# Redesigning a minibinder against a Moraxella UPF0033 protein

The target was a UPF0033 domain-containing protein from Moraxella.

Target sequence: MTDLSAVFDFMNDIVPADVADDANVSDALYFALSEHLIHADDVMYVSHFFDARRLSCPMPLLKAKVTLKHVAMGQALYLLATDKNSQTDIVAYCHKNKLAVKTWRYGQTDTIFHFLITKKV

Starting binder: NNSLSRRRREMREFIERFLRALGEIVRELVREAIENGAYNEEAIRELIRFILDLIEDFLDIFYRRFFQ

In silico complex, binder last:
């Protein structure tokens, strides 16, 4: 409980309020933390967020690359997308470039793909 | 009636989306470089390499989408 609350407080500093207040996003984040698909430490190193839910393939990947340019070693990007082809492309890109990636979906908003992309030290 | 024509239209639209986005990305990256004073030879070379890498990633996606 306390760890999850602290994680969400941190995320509110990084994620815009309208996205953080969207239950479709926050419920999926709660799910991922409670099911141990991601860990609090993974979230606490997030330094950048990008919302690619309105973008079609290949744009979510390209915007992720541009945003990752600004992410420091040891920090992470939190990304949202809805395009199924982009989910595959982003995961493949991360594996090819030795970026740690965790991805999840949840419930009635399972069309939203969530990604934590970490630049390992 | 022609599925080949539909496929070619989809390919053109895919490329057009990329080219528009690439133009916006390049302008943003150049603006950042100017604002940060990063226009020495090494910085310019790194910018060009990044742009070429974006194009290569697009080509990989494009081929997987239409020629797999």
């Amino acid at each position: 409980m306390t760890d999850l609350s602290a994680v969400f407080d941190f995320m509110n500093d990084i994620v815009p309020a309208d996205v953080a207040d969207d239950a479709n996003v926050s419920d999926a984040l709660y799910f991922a933390l409670s099911e141990h698909l991601i860990h609090a430490d993974d979230v606490m190193y997030v330094s950048h967020f990008f919302d690619a839910r309105r973008l079609s393939c290949p744009m979510p990947l390209l915007k992720a690359k541009v945003t990752l340019k600004h992410v420091a070693m040891g920090q992470a990007l939190y990304l949202l997308a809805t395009d199924k082809n982009s989910q595959t492309d982003i995961v493949a890109y991360c594996h090819k470039n030795k970026l740690a990636v965790k991805t999840w979906r949840y419930g009635q908003t399972d069309t939203i793909f969530h990604f934590l992309i970490t630049k390992k030290v | 009636n022609n599925s080949l024509s539909r496929r070619r239209r989809e390919m053109r639209e895919f490329i057009e989306r990329f080219l528009r986005a690439l133009g916006e990305i390049v302008r943003e990256l150049v603006r950042e470089a100017i604002e940060n004073g990063a226009y020495n030879e090494e910085a310019i070379r790194e910018l060009i390499r990044f742009i070429l890498d974006l194009i290569e990633d697009f080509l990989d996606i494009f081929y997987r989408r239409f020629f797999q």

All structures and binding outcomes here were computed predictions, not measurements.

## Round 1

The first substitutions were E16→R and R17→K in binder helix 1, and D57→L in helix 2. E16 had no steady partner, R17 hydrogen-bonded to the backbone of target C57, and D57 formed a salt bridge with target K65. With these tried, modelled binding rose, and the variant became the parent, the design on which further changes were built.

Binder L57 lay against target L61, L62, K65 and Y93. Binder K17 kept the backbone bond, added a hydrogen bond to target S56 and touched M59, while R16 made no lasting contact. Leucine probably suited that largely nonpolar patch better than aspartate, though its contribution was not isolated.

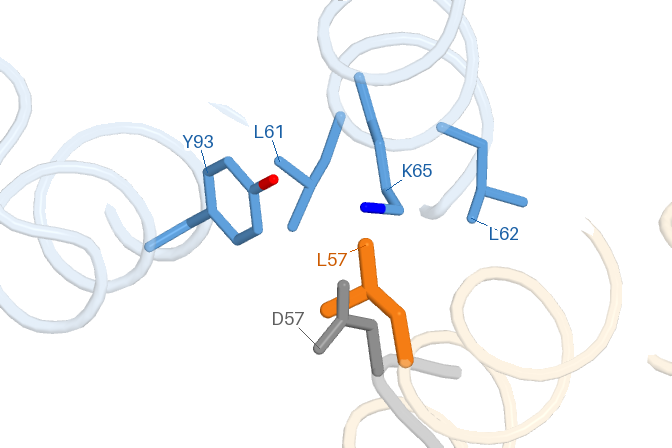
D57→L, with the old side chain in gray, the new one in orange, and target L61, L62, K65 and Y93 in blue. The close-ups each come from a single predicted structure, whose polar contacts are dashed; a bond that most other predictions lack is treated as absent in the text.

## Round 2

F14→M changed a ring resting on target C57 and P58, and D53→Y changed a residue that only grazed target K65. When both were applied, contact with the target was predicted to weaken sharply.

The binder could not be placed reliably, so there were no new contacts to show which substitution was responsible.

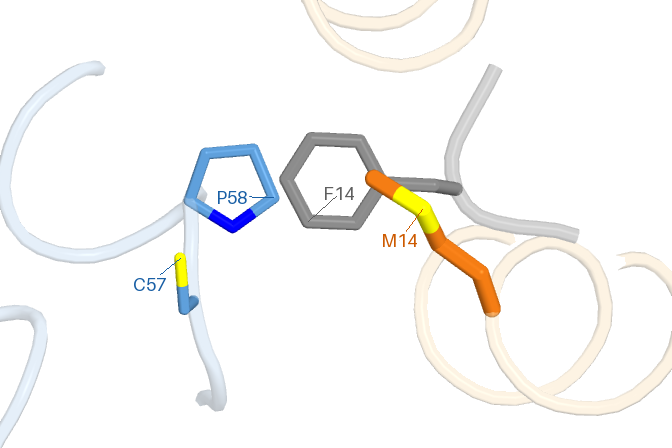
F14→M beside target C57 and P58.

## Round 3

K17→R came with F50→H. The lysine had engaged target S56, C57 and M59, and the phenylalanine had covered target K65, V66 and K69. Had the binder taken on this pair, the expected result would have been a large loss of binding.

Binder H50 reached only target K69, while R17 kept the backbone bond to target C57. Packing also shifted elsewhere, with binder F14 and F58 leaving target P58. The smaller, more polar histidine may have been a poor cover for target V66.

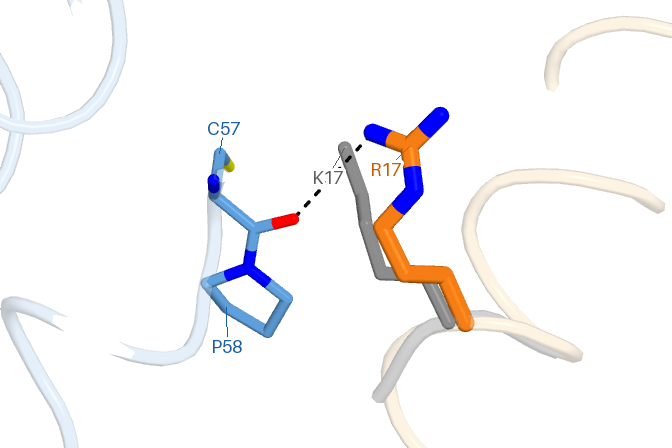
K17→R near target C57 and P58, with the old binder laid onto the new pose.

## Round 4

This round combined F14→L, L54→E and I61→L. On the target, F14 had touched C57 and P58, L54 had touched K65 and V66, and I61 had touched P58 and the target's own L61. Here the substitutions lowered predicted binding greatly.

No dependable bound arrangement emerged. Burying a carboxylate against target V66 was a plausible cause, but the three changes could not be separated.

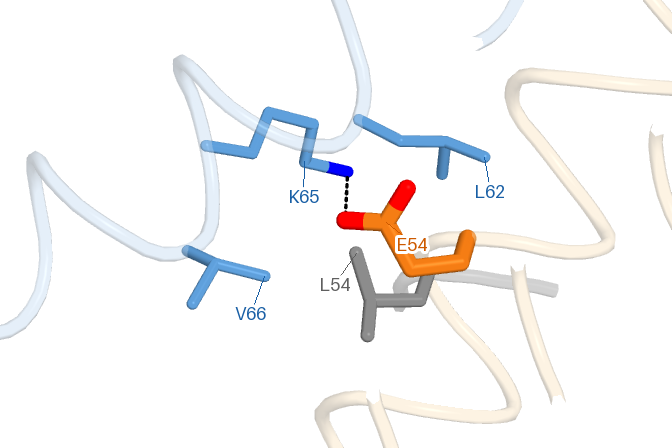
L54→E with target L62, K65 and V66.

## Round 5

F18→Y added a hydroxyl to a ring lying on target L62, and R65→M replaced an arginine that brushed target N85. The variant's computed affinity fell far below the parent's.

Binder Y18 still met target L62, and M65 reached target C57. However, binder K17 lost its backbone bond and F58 came off target P58. Either substitution could have disturbed the fit against this target loop.

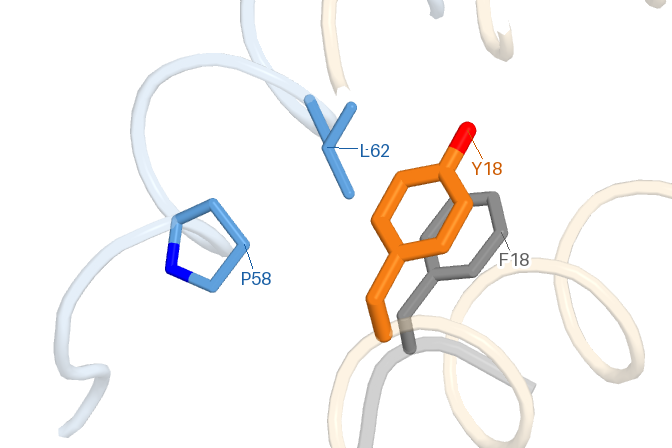
F18→Y next to target P58 and L62.

## Round 6

F14→M and K17→R both faced the target loop, where F14 had touched C57 and P58, and K17 had engaged S56, C57 and nearby M59. With the pair tried, modelled binding held about steady, and the parent was kept.

Binder M14 met the same residues as the ring had, and R17 kept the backbone bond while leaning on target S56. That tolerance suggested D53→Y and F50→H had been the likelier causes in rounds 2 and 3.

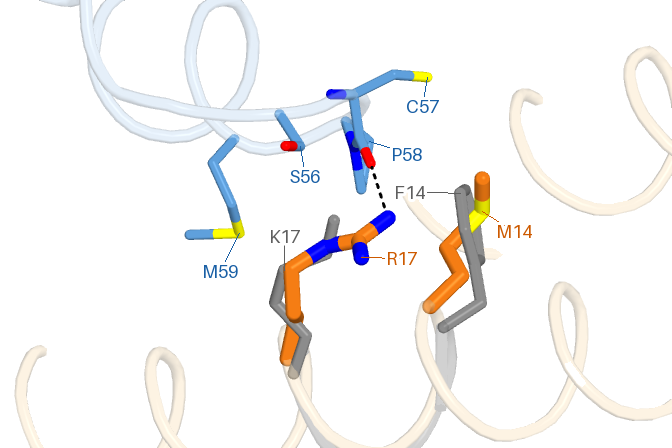
K17→R and F14→M along target S56, C57, P58 and M59.

## Round 7

L54→Y enlarged the side chain on target K65 and V66, while R64→E reversed the charge paired with target D89. When these were applied, the interaction was expected to become far weaker.

The prediction settled on no clear complex. Tyrosine may have been too bulky for the leucine's space, and glutamate may have repelled target D89.

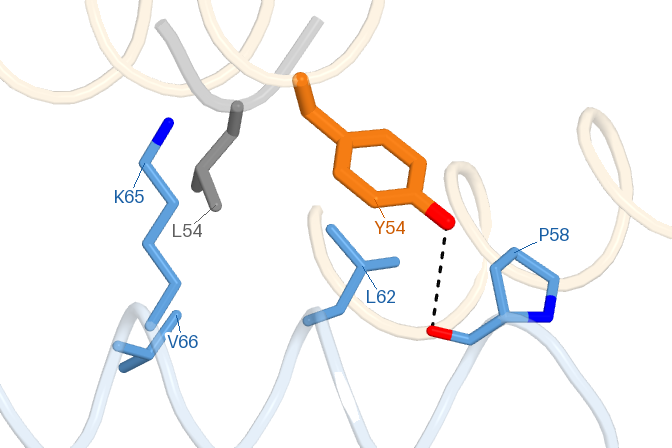
L54→Y among target P58, L62, K65 and V66.

## Round 8

Next came F14→K, K17→L and R64→N. Binder F14 and K17 had held the target stretch from S56 to M59, and R64 had paired with target D89. Adopting all three would have meant a large predicted loss of binding.

Binder K14 hardly reached target C57, and L17 and N64 had no steady partners. Binder R65 picked up target N85 and D89, apparently too little to make up for the lost hold on the loop.

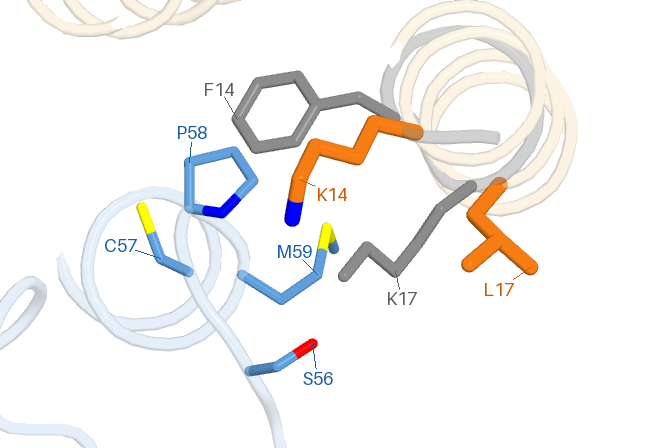
K17→L and F14→K facing target S56, C57, P58 and M59.

## Round 9

L54→R replaced the leucine on target K65 and V66, and R64→K replaced the salt-bridge partner of target D89. Here the pair cut computed binding steeply.

No trustworthy placement was found. Since lysine preserved the charge at binder position 64, the likelier problem was arginine at 54, a positive group beside target K65 and nonpolar V66.

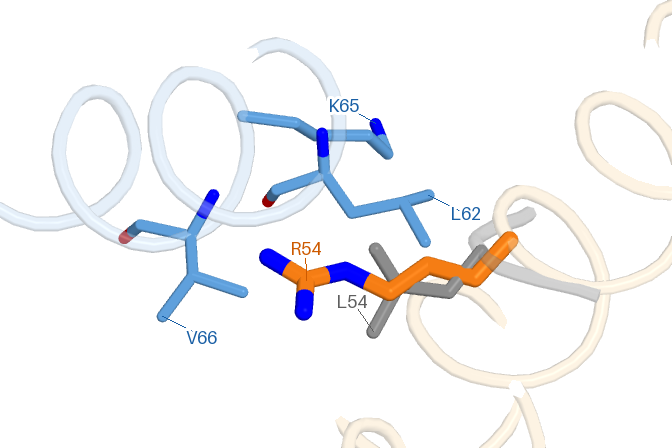
L54→R near target L62, K65 and V66, with the variant laid onto the earlier design's pose.

## Round 10

K17→M and E32→Y changed two hydrogen-bonding residues, the first bonded to target S56 and C57, the second to target H70. This variant's predicted affinity was much lower than the parent's.

Binder M17 rested on target M59 and Y32 on target H70, without those bonds. Binder L57 and I61 also lost some packing. Simple surface contact seemed a poor replacement for polar bonds at one or both sites.

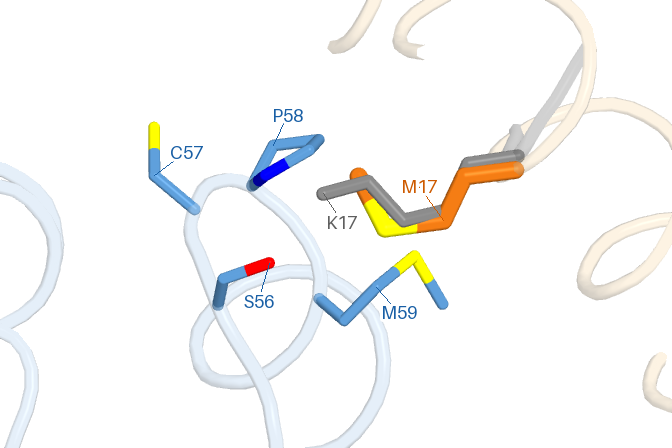
K17→M beside target S56, C57, P58 and M59.

## Round 11

The substitutions were I25→M, E32→L and L54→N. I25 had touched target V66, E32 had bonded to target H70, and L54 had lain on target K65 and V66. With the three tried together, modelled binding dropped heavily.

The binder's position was too uncertain to read contacts from. Every replacement of binder L54 had now accompanied this result, hinting that the site needed a nonpolar residue of leucine's size, although it was never changed alone.

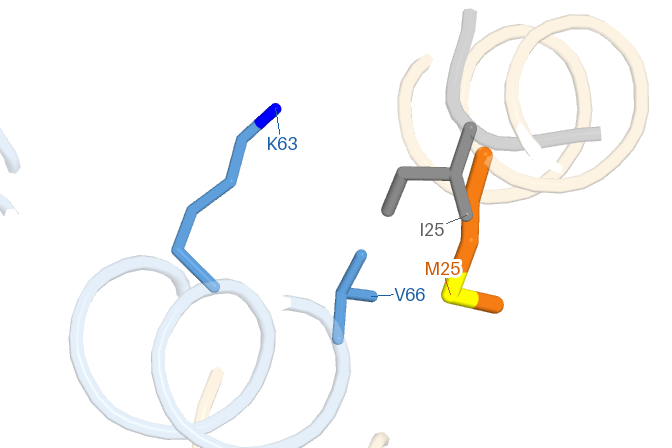
I25→M near target K63 and V66, with the variant laid onto the earlier design's pose.

## Round 12

K17→L replaced the lysine bonded to target S56 and C57, and R64→Y replaced the arginine paired with target D89. When both were applied, contact was predicted to weaken.

Binder L17 only skimmed target S56 and M59, and Y64 found no steady partner. The lost polar contacts probably explained the decline. It was milder than in round 8, perhaps because binder F14 remained.

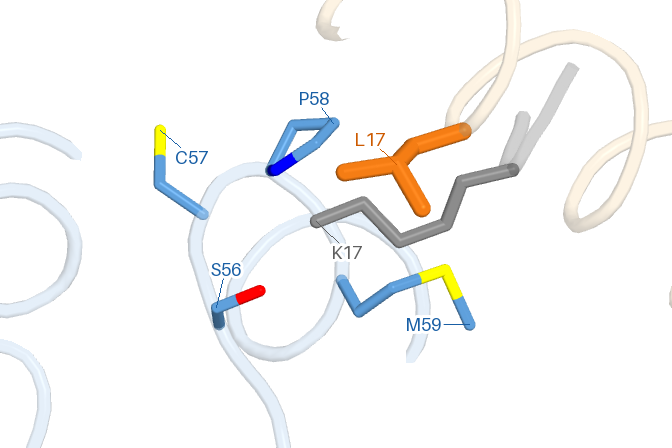
K17→L with target S56, C57, P58 and M59.

## Round 13

A21→G removed a methyl group touching target M59, and I61→L reshaped the side chain on target P58 and L61. Taking on this pair gave the binder a predicted improvement in binding, and it became the new parent.

Binder L61 lay against target L61 and D89. Binder G21 scarcely met target M59, K17 lost contact with that methionine, and L57 left target K65. The contacts did not clearly explain the gain. Leucine's branching may have fitted better, or glycine may have left more room for target M59.

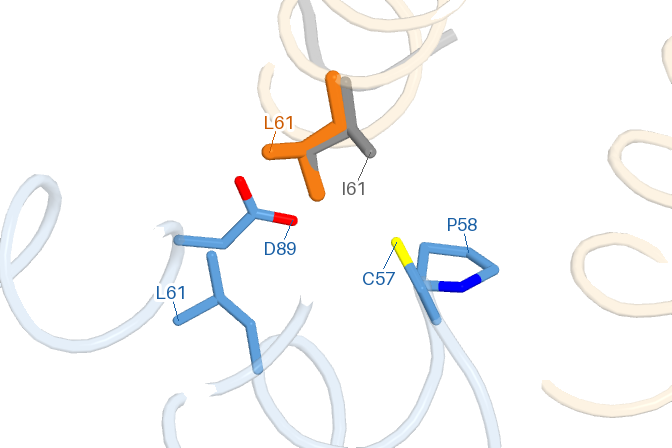
I61→L amid target C57, P58, L61 and D89.

## Round 14

F14→M, G21→Y and L61→H were made on the new parent. The old residues had, respectively, touched target C57 and P58, grazed target M59, and met target L61 and D89. Here the combination lowered modelled binding substantially.

Binder Y21 lay on target M59, and H61 shifted to target C57 and P58. Binder M14 had no steady contact, and K17 lost its backbone bond. One or both new rings may have displaced helix 1 from the loop.

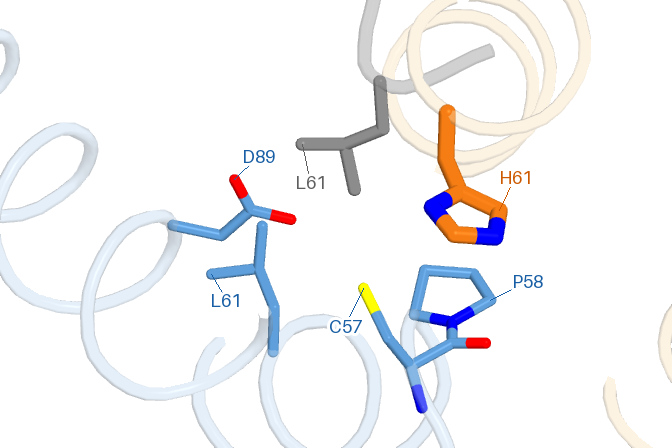
Binder L61→H with target C57, P58, L61 and D89.

## Round 15

K17→Y changed the residue bonded to target S56 and C57, and G21→V added a side chain where glycine had barely reached target M59. The variant's computed affinity was far below the parent's.

Both new residues touched target M59, and Y17 also met target S56, but the hydrogen bonds were gone. Their loss, crowding at binder position 21, or both could have been responsible.

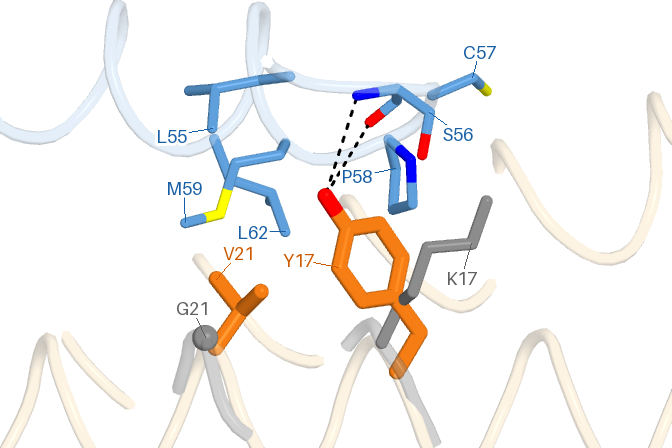
K17→Y and G21→V near target S56, C57, P58 and M59.

## Round 16

F14→M and K17→R were made on the parent carrying G21 and L61. F14 had rested on target C57 and P58, and K17 had bonded to target S56 and C57. With the pair tried in this setting, modelled binding rose, and both substitutions were kept.

Binder M14 and R17 made the same contacts as in round 6. This time binder F18 also reached target P58, and R65 settled against target N85. Because the pair had earlier been neutral, its benefit appeared to depend on the round 13 substitutions.

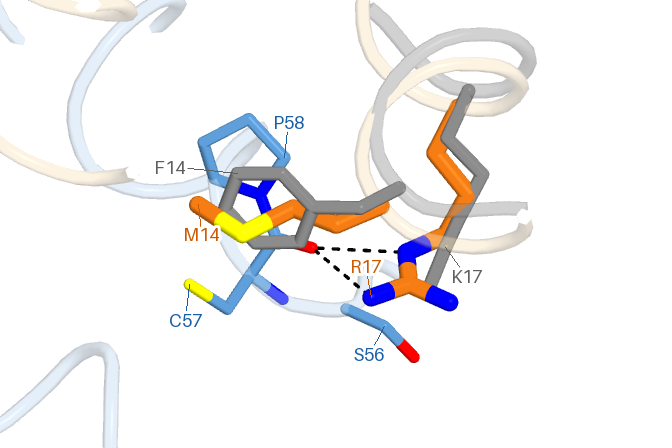
K17→R and F14→M against target S56, C57 and P58.

## The final design

The round 16 variant was the best overall, with a confidently modelled interface and far better predicted binding than the start. It carried F14→M, E16→R, A21→G, D57→L and I61→L, while position 17 had returned to arginine.

Final binder: NNSLSRRRREMREMIRRFLRGLGEIVRELVREAIENGAYNEEAIRELIRFILDLIELFLDLFYRRFFQ

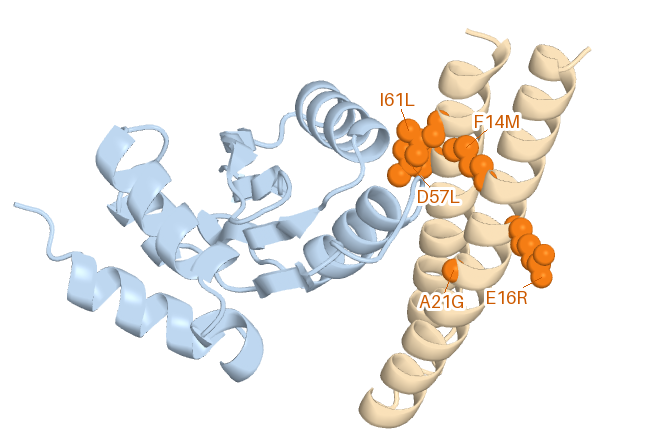
The final complex, with the target in pale blue, the binder in pale orange, and side chains that differ from the start as orange spheres.

## What this target wants from a binder

Along the target helix, the predictions favored a nonpolar binder face: L57 on target L61, L62 and Y93, F18 on target L62, and I25, F50 and L54 around target V66. Binder L61 extended that face toward target D89, and binder E32 supplied a hydrogen bond to target H70.

At the target loop, they favored methionine or phenylalanine at binder position 14, with F18 and F58 also against target P58. Binder position 17 did best as arginine or lysine, donating a hydrogen bond to the target C57 backbone, and position 21 as a very small residue.

Most substitutions came in groups, so the cautions are inferences. The predictions disfavored charged, polar or bulky replacements for binder L54, histidine at 50 or 61, tyrosine at 18 or 53, lysine at 14, nonpolar or aromatic residues at 17, and bulk at 21. Every variant replacing binder R64 also fared worse, but in the final model that arginine sat near the like-charged target K96 without its D89 salt bridge, so the bridge did not appear essential.